User: The target is a DUF2288 family protein from Gammaproteobacteria, and the binder is a nanobody. Both are numbered sequentially along the chain shown.
Target sequence: MTDDLSQLIAEEKAKILAQTALIDWPALEKFYAQGKIILVDQSVNLVDVAYHLTLNNDDVIEQLISAELLTREFNPQAKRWHETQQQVWCVVIKPWVLVQATKD
Starting nanobody: EVQLQESGGGLVQAGGSLRLSCAASGSIFGIDLMGWYRQAPGKQREVVAVIFSSGSAGYVDSVKGRFTISRDNAKNTVYLQMNSLKPEDTAVYYCNVNYAYPDYPGEWGKGTLVTVSS

This is the structural model for those sequences.
């Protein structure tokens, strides 16, 4: 039982990883304007965050926002990414688009 | 049922250090996100730090650089090393765990009191 659950979790995270892509920020700007983008802090694993979004546990997401690991309004960063034509890591967990800055 | 036991609280002078521990026992399978929260008198409970089983961790700005969260997955224990403590860190500190299951509520510990005197 526990091995089956661990395998299911690993399989779901692998699917998320396989859907994660490096995308030019300008291609995502309309989703940011629509309020659909979630910025994930570089200190945490994007796939871990995305997986918890698939679980529909609102309390966990609220905890991550409160810990400043997730941000929905980041106008200064978005402006900088526009100016630099920044590439970002991106994965879609409907209705959200998760993005994370690349490591320098 | 999971049982969460916090320890390590107490009275400490400003500038001092404490290390909190929280051991999870019982229904521990599926625990993924662990964290520390605090509630000061007259305030709402707030996040302090969280850590995933992968080791990825996050902190509220007010504790960055002073507090370090860590975990021992084999012992299902989460730690909070608190350095450079300030009077405004005075609160009851709670351990929290969240599961990697859909629509499944997390669990809270009973709390341990930290008092930082000036």
The structures here are computed models, and every change in binding is a prediction, not a measurement. Each mutant is built on the running best, which at first is the starting nanobody. What does Asp32Pro, in CDR1, do?

Model: It is predicted to weaken binding by a large margin, so the running best stays as it is. Asp32 hydrogen-bonds to target His52 and packs against it. With Pro32, the model gives no trustworthy placement. A likely reason is that proline's side chain cannot hydrogen-bond, so the polar link to His52 has no replacement.

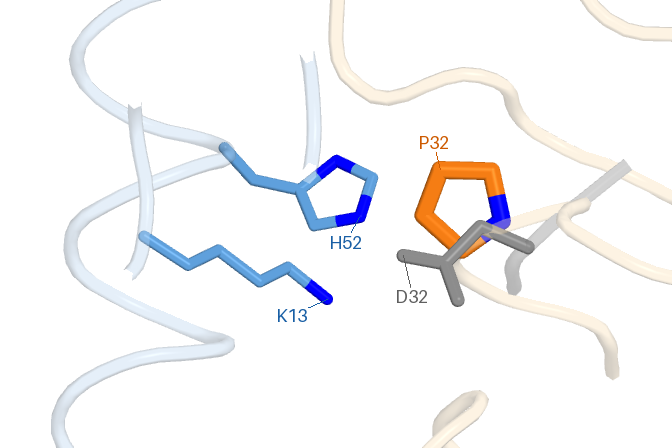
Asp32Pro near target Lys13 and His52, laid onto the earlier design's pose, with the old side chain gray, the new one orange and the target's residues blue. Dashes in these pictures mark polar contacts in a single prediction; the text counts only contacts that most of the models share.

User: Next, Ala100Arg, in CDR3?

Model: This mutant is predicted to bind more weakly, and the edit is dropped. Ala100 rests on target Ile9, and its backbone hydrogen-bonds to target Tyr51. Arg100 cannot be placed with confidence. Perhaps a long, charged side chain suits the spot beside greasy Ile9 poorly.

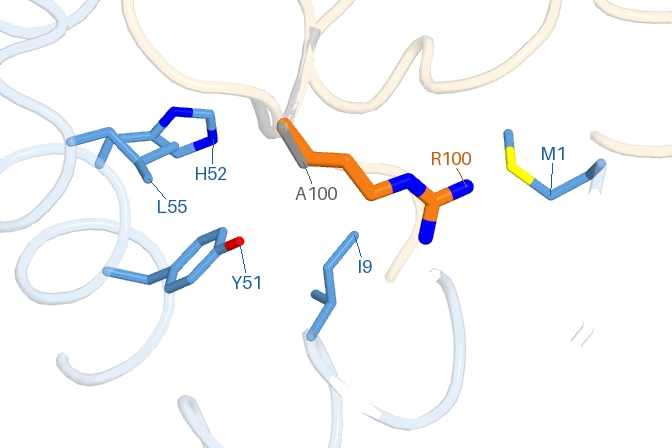
Ala100Arg near target Met1, Ile9, Tyr51, His52 and Leu55.

User: Now two edits together: Ser56Gly in CDR2 + Tyr104Arg in CDR3.

Model: Computed binding goes up, and both edits carry forward. On paper they give up contacts. Ser56 packed on target Val44 and its side chain hydrogen-bonded to the backbone of target Asn45, whereas Gly56 only grazes target Ser43 and Val44. Tyr104 had a backbone hydrogen bond to target Asn57, and Arg104 holds nothing steadily. Elsewhere, binder Phe29 now also packs on target Leu5 and Ser6, and binder Leu33 on target Leu64, while Ala100 loses Ile9. Those new nonpolar contacts may account for the gain, but the pair doesn't show which edit matters.

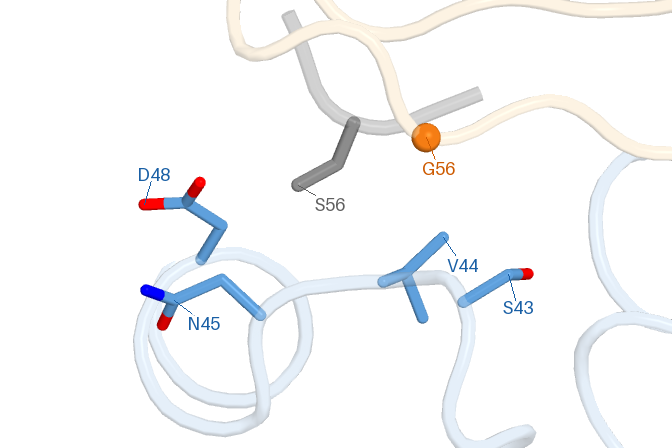
Ser56Gly near target Ser43, Val44, Asn45 and Asp48.

User: On that new running best, what about Asp32Thr + Leu33Gly, both in CDR1?

Model: Predicted binding is much weaker, and neither edit is kept. Asp32 hydrogen-bonds to target His52, and Leu33 packs on target Leu64. Neither Thr32 nor Gly33 has a reliable modelled position. Glycine has no side chain to cover Leu64, which probably hurts, though the loss can't be divided between the two edits.

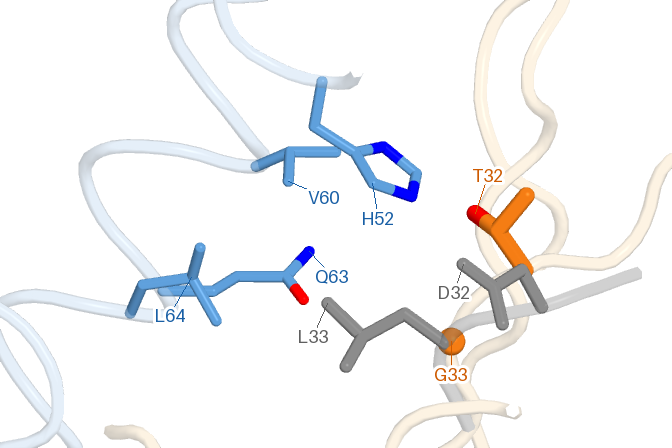
Asp32Thr and Leu33Gly near target His52, Val60, Gln63 and Leu64, laid onto the earlier design's pose.

User: Gly58Val in CDR2 + Tyr101Val in CDR3?

Model: Together they are predicted to diminish binding greatly, so the running best is unchanged. The original residues make only light contact: Gly58 with target Ala67 and Leu69, Tyr101 with target Tyr51 and Leu55. Neither valine is placed confidently. One possibility is that Val58 is too bulky for a spot where glycine sits close to the target, but this mutant can't separate that from the loss of Tyr101.

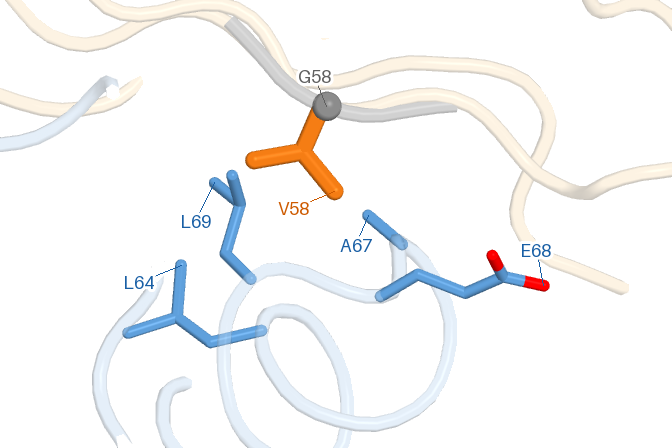
Gly58Val near target Leu64, Ala67, Glu68 and Leu69, laid onto the earlier design's pose.

User: Phe52Trp, in CDR2, swaps one aromatic for a larger one. How does it fare?

Model: It is predicted to bind far more weakly, and Phe52 stays. Phe52 packs on target Val44, Asp48, Val49 and Leu64. Trp52 keeps most of that, exchanging Val49 for His52. Binder Asp32 even gains a salt bridge with target Lys13, and Ala100 regains Ile9, while binder Val50 loses Ala67. The contact list doesn't explain so large a drop; tryptophan's extra size may fit poorly.

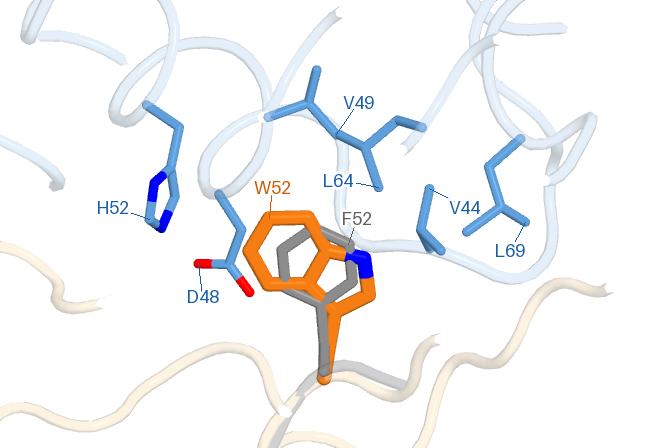
Phe52Trp near target Val44, Asp48, Val49, His52, Leu64 and Leu69.

User: Gly58Tyr, on its own?

Model: Computed binding goes down sharply, and the edit is rejected. Gly58 lightly touches target Ala67 and Leu69, while the model is unsure where Tyr58 goes. Here position 58 is tested alone, so the loss belongs to this edit. Lack of room for a large side chain is a plausible cause.

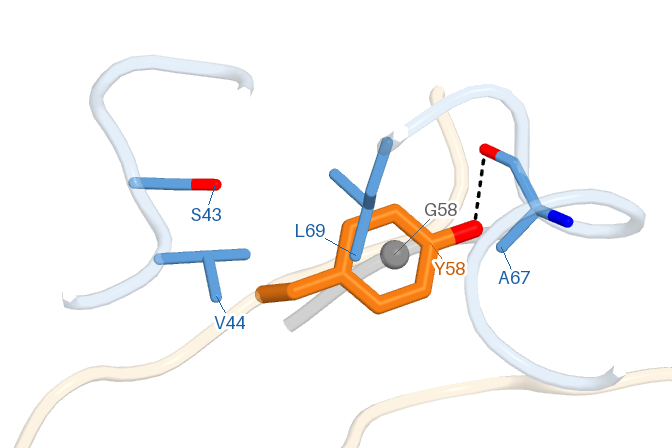
Gly58Tyr near target Ser43, Val44, Ala67 and Leu69.

User: Phe52His in CDR2 + Tyr101Arg in CDR3?

Model: This pair is predicted to weaken binding severely, and the running best stands. Phe52 packs on target Val44, Asp48, Val49 and Leu64, and Tyr101 brushes target Tyr51 and Leu55. Neither replacement has a dependable position. Histidine is smaller and more polar than phenylalanine, so it probably covers the nonpolar residues less well, but Tyr101Arg may share the blame.

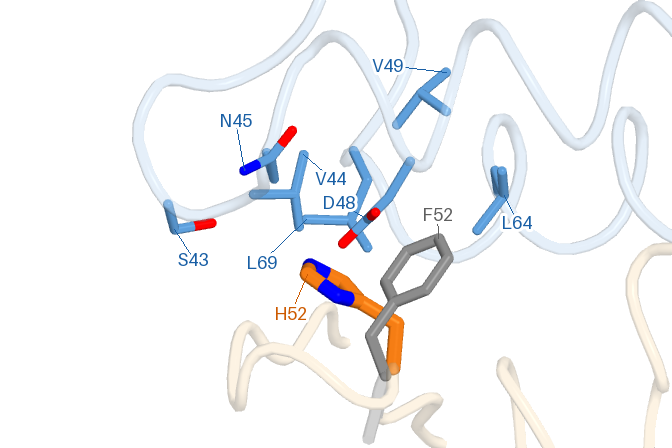
Phe52His near target Ser43, Val44, Asn45, Asp48, Val49, Leu64 and Leu69, laid onto the earlier design's pose.

User: What if Gly56 goes back to serine, with a CDR3 change: Gly56Ser + Pro102Arg?

Model: Predicted binding is about the same, so neither edit is adopted. Ser56 recovers its packing on target Val44 and its side-chain hydrogen bond to the backbone of target Asn45. Arg102 still packs on target Leu55, as Pro102 does, and its side chain adds a hydrogen bond to the backbone of target Thr54. Against that, Phe29 loses Ser6, Val50 loses Ala67, and Leu33 trades Leu64 for Val60. These losses may offset the new polar contacts.

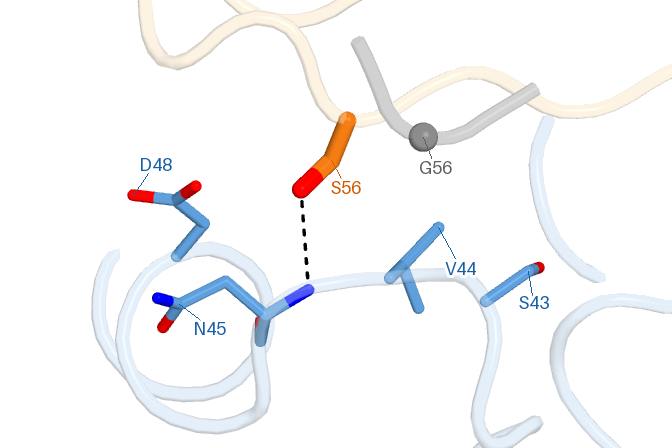
Gly56Ser near target Ser43, Val44, Asn45 and Asp48.

User: Ala100Phe, in CDR3?

Model: This mutant is predicted to bind more weakly, and Ala100 remains. In the running best, Ala100 has a backbone hydrogen bond to target Tyr51. Phe100 packs on target Ile9 and Tyr51 instead, but that hydrogen bond is gone, and Val50 loses target Ala67. The added packing evidently doesn't compensate; phenylalanine may simply be too large here.

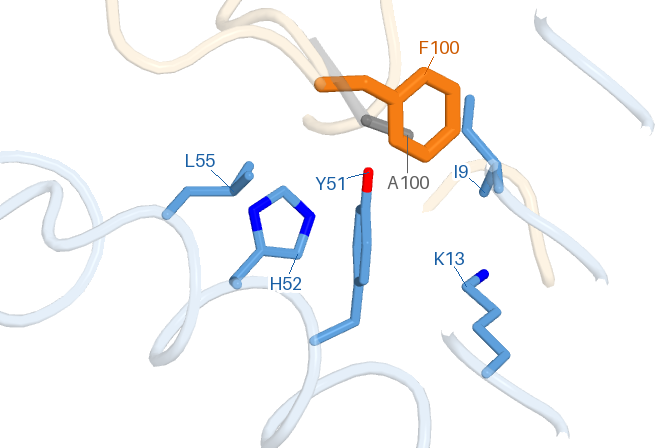
Ala100Phe near target Ile9, Lys13, Tyr51, His52 and Leu55.

User: Pro102Val, in CDR3?

Model: It is predicted to diminish binding, and Pro102 is retained for now. Both proline and valine pack on target Leu55, so the direct contact survives. The only listed loss is Val50's packing on target Ala67, away from the edit. The contacts give no clear reason for the result.

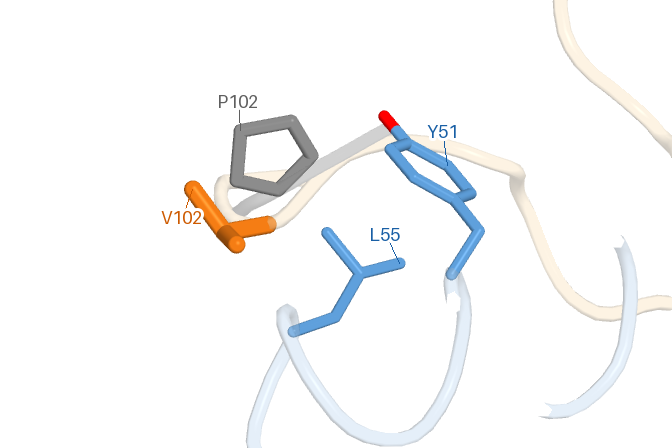
Pro102Val near target Tyr51 and Leu55.

User: Gly58Ala in CDR2 + Pro102Arg in CDR3?

Model: Predicted binding is far weaker, and both edits are set aside. Gly58 lightly touches target Ala67 and Leu69, and Pro102 packs on target Leu55. In this mutant neither Ala58 nor Arg102 is placed with confidence. Since Pro102Arg alongside Gly56Ser left binding about level, Gly58Ala is the likelier culprit, perhaps because even a small side chain is unwelcome there. That is still an inference, not an isolated result.

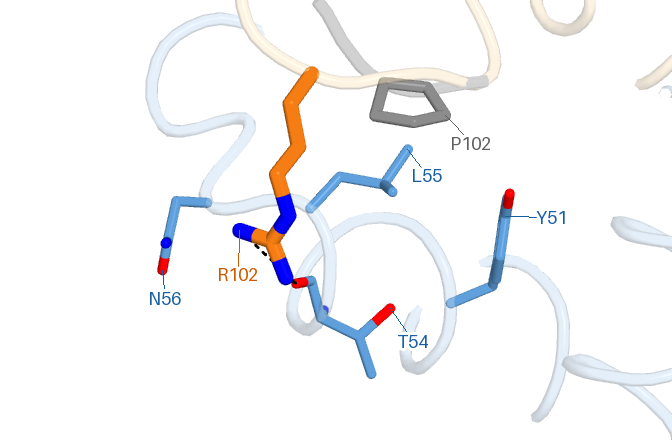
Pro102Arg near target Tyr51, Thr54, Leu55 and Asn56.

User: Phe29Gln in CDR1 + Gly56Leu in CDR2?

Model: The pair is predicted to weaken binding by a wide margin, and the running best holds. Phe29 packs on target Thr2, Leu5 and Ser6, while Gly56 only skims Ser43 and Val44. Neither new residue gets a confident position. Swapping an aromatic for polar glutamine probably costs packing on Leu5, but Gly56Leu could contribute too.

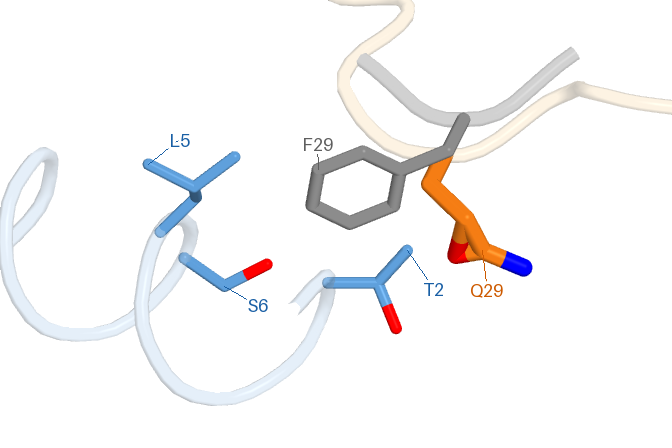
Phe29Gln near target Thr2, Leu5 and Ser6.

User: Asp103Gly, in CDR3?

Model: Computed binding goes up, and Gly103 joins the running best. Neither Asp103 nor Gly103 has a steady contact with the target in these models. The one listed gain lies elsewhere: a hydrogen bond from the backbone of binder Ala57 to target Ser43. Any benefit is therefore probably indirect, and the contacts don't show how it arises.

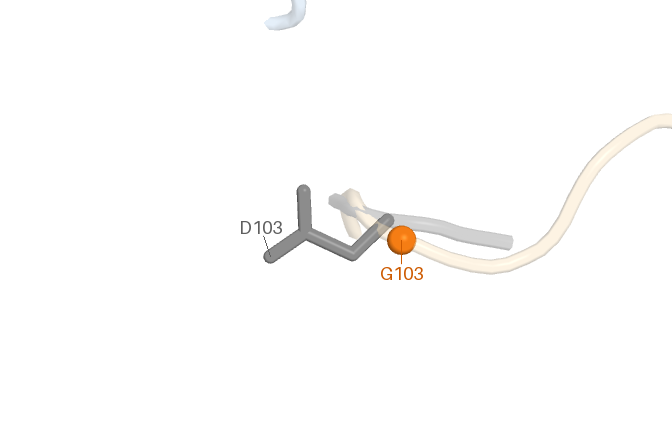
Asp103Gly, with no target residue close enough to be drawn.

User: On this updated design, Phe29Thr + Leu33Phe, both in CDR1?

Model: Together they are predicted to bind far more weakly, and neither is kept. Phe29 packs on target Thr2 and Leu5; Thr29 reaches only Leu5. Phe33 expands Leu33's packing from target Leu64 to Val60 and Gln63 as well. Asp32 gains a salt bridge with target Lys13 and Ala100 gains Ile9, but binder Asn98 loses its hydrogen bond to target Gln63. Threonine's smaller surface may be part of the problem, though the edits aren't separated.

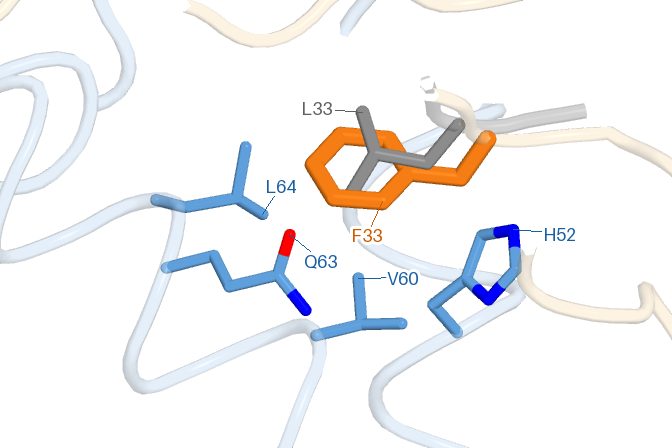
Leu33Phe near target His52, Val60, Gln63 and Leu64.

User: Phe52Tyr + Tyr59Lys, both in CDR2?

Model: Predicted binding is much weaker, so both edits are discarded. Phe52 packs on target Val44, Asp48, Val49, His52 and Leu64. Tyr52 keeps only Val49 and Leu64, plus a hydrogen bond to His52. Lys59 preserves the backbone-to-backbone hydrogen bond that Tyr59 makes with target Ala67. Asp32's hydrogen bond to target His52 disappears, as do Ala57's to Ser43 and binder Lys64's packing on target Glu68. Tyrosine's added polarity may suit this largely nonpolar patch less well, but Tyr59Lys could also matter.

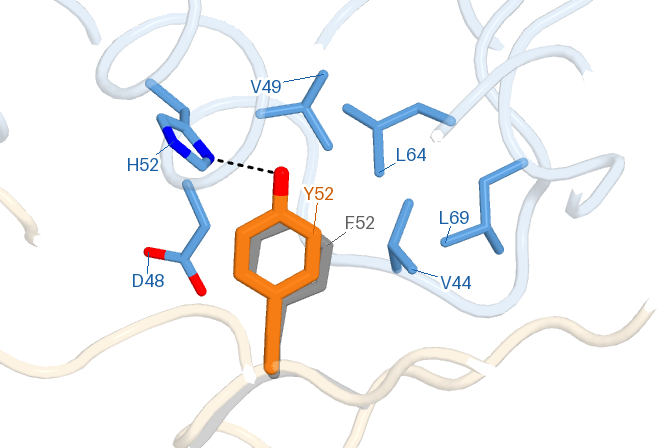
Phe52Tyr near target Val44, Asp48, Val49, His52, Leu64 and Leu69.

User: Pro102Arg + Gly106Ser, both in CDR3?

Model: The pair is predicted to boost binding, and both edits carry forward. Arg102 keeps the packing on target Leu55 and adds a side-chain hydrogen bond to the backbone of target Thr54. Position 106 has no steady target contact before or after. Val50 gains packing on target Gln63, while Ala57 loses its hydrogen bond to Ser43. The added polar contact may help, but Arg102 made the same one beside Ser56 without a gain, so Ser106 or the changed background could be involved.

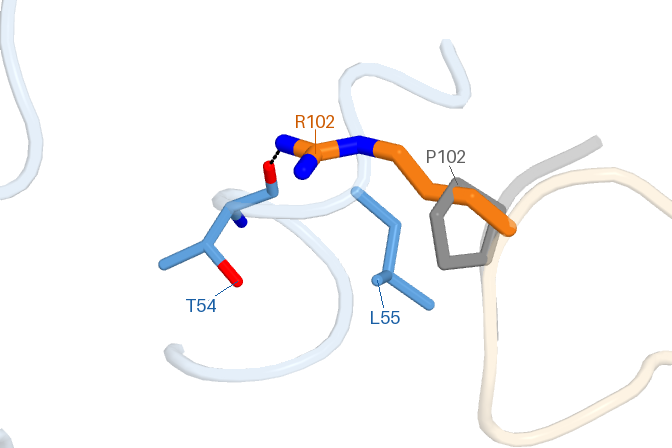
Pro102Arg near target Thr54 and Leu55.

User: Phe29Ser + Gly30Leu, both in CDR1?

Model: This mutant is predicted to bind more weakly, and the running best is unchanged. Phe29 packs on target Thr2 and Leu5. Ser29 packs on and hydrogen-bonds to Thr2, while Leu30, replacing a glycine with no steady contact, covers target Leu5, Ser6 and Ile9. Leu33 also gains Val60 and Gln63. However, Val50 loses Gln63, Phe52 loses His52, and Lys64 loses Glu68. Those losses may outweigh the new CDR1 contacts.

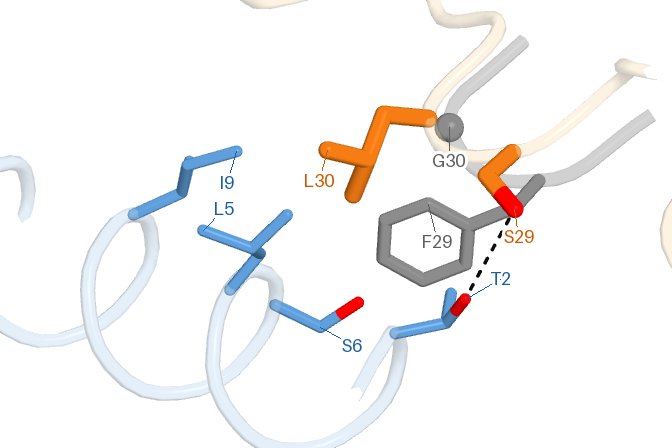
Phe29Ser and Gly30Leu near target Thr2, Leu5, Ser6 and Ile9.

User: And Phe52Leu, in CDR2?

Model: It is predicted to diminish binding greatly, and Phe52 stays. Of Phe52's partners, target Val44, Asp48, Val49, His52 and Leu64, Leu52 retains only Val44. Binder Val47 picks up target Gln63, which doesn't make up for it. Leucine is nonpolar but smaller and not aromatic, which probably explains the lost coverage.

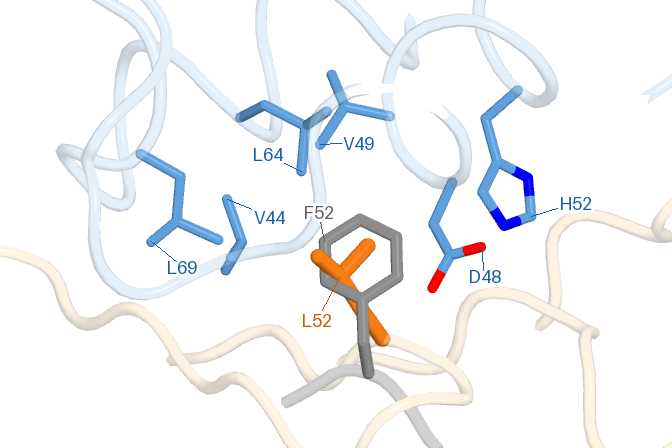
Phe52Leu near target Val44, Asp48, Val49, His52, Leu64 and Leu69.

User: Which design is best overall, and what does this target want from a binder?

Model: The overall best carries Ser56Gly, Pro102Arg, Asp103Gly, Tyr104Arg and Gly106Ser. It is predicted to bind far more tightly than the starting nanobody, with moderate confidence in the modelled interface.
Best design: EVQLQESGGGLVQAGGSLRLSCAASGSIFGIDLMGWYRQAPGKQREVVAVIFSSGGAGYVDSVKGRFTISRDNAKNTVYLQMNSLKPEDTAVYYCNVNYAYRGRPSEWGKGTLVTVSS

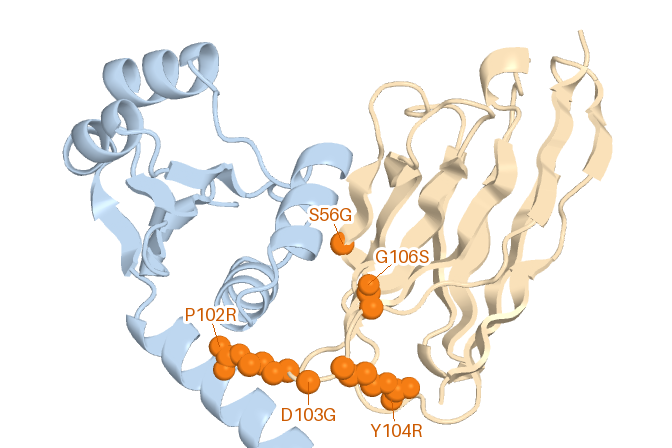
The whole final complex, with the target pale blue, the binder pale orange and the side chains that differ from the start as orange spheres.

The predictions favor keeping phenylalanine at position 52, the center of the CDR2 contact. It covers target Val44, Asp48, Val49, His52 and Leu64; tryptophan and leucine each lose heavily on their own, and histidine and tyrosine do so in pairs. Gly58 is best left alone: tyrosine fails there by itself, and valine and alanine fail in company.

In CDR1, the predictions favor Asp32 for its hydrogen bond to target His52, a large aromatic at position 29 against Thr2 and Leu5, and leucine at 33 against Leu64. The evidence for 29 and 33 comes only from paired edits. Extra contacts there, or a salt bridge to target Lys13, don't guarantee a gain.

In CDR3, a small residue is favored at position 100, since both arginine and phenylalanine lose. Tyr101 is best kept, though it was only changed alongside other edits. Arginine at 102 can reach the backbone of target Thr54 while packing on Leu55, but its benefit appears only with Ser106, in the design already carrying Gly103. Glycine at 103 helps by itself, without touching the target. Glycine at 56 and arginine at 104 arrived together, so their separate worth is unknown.

What to avoid, then, is bulk at 58 and 100, and any substitute tried so far for Phe52. A longer contact list is not a reliable sign of stronger predicted binding.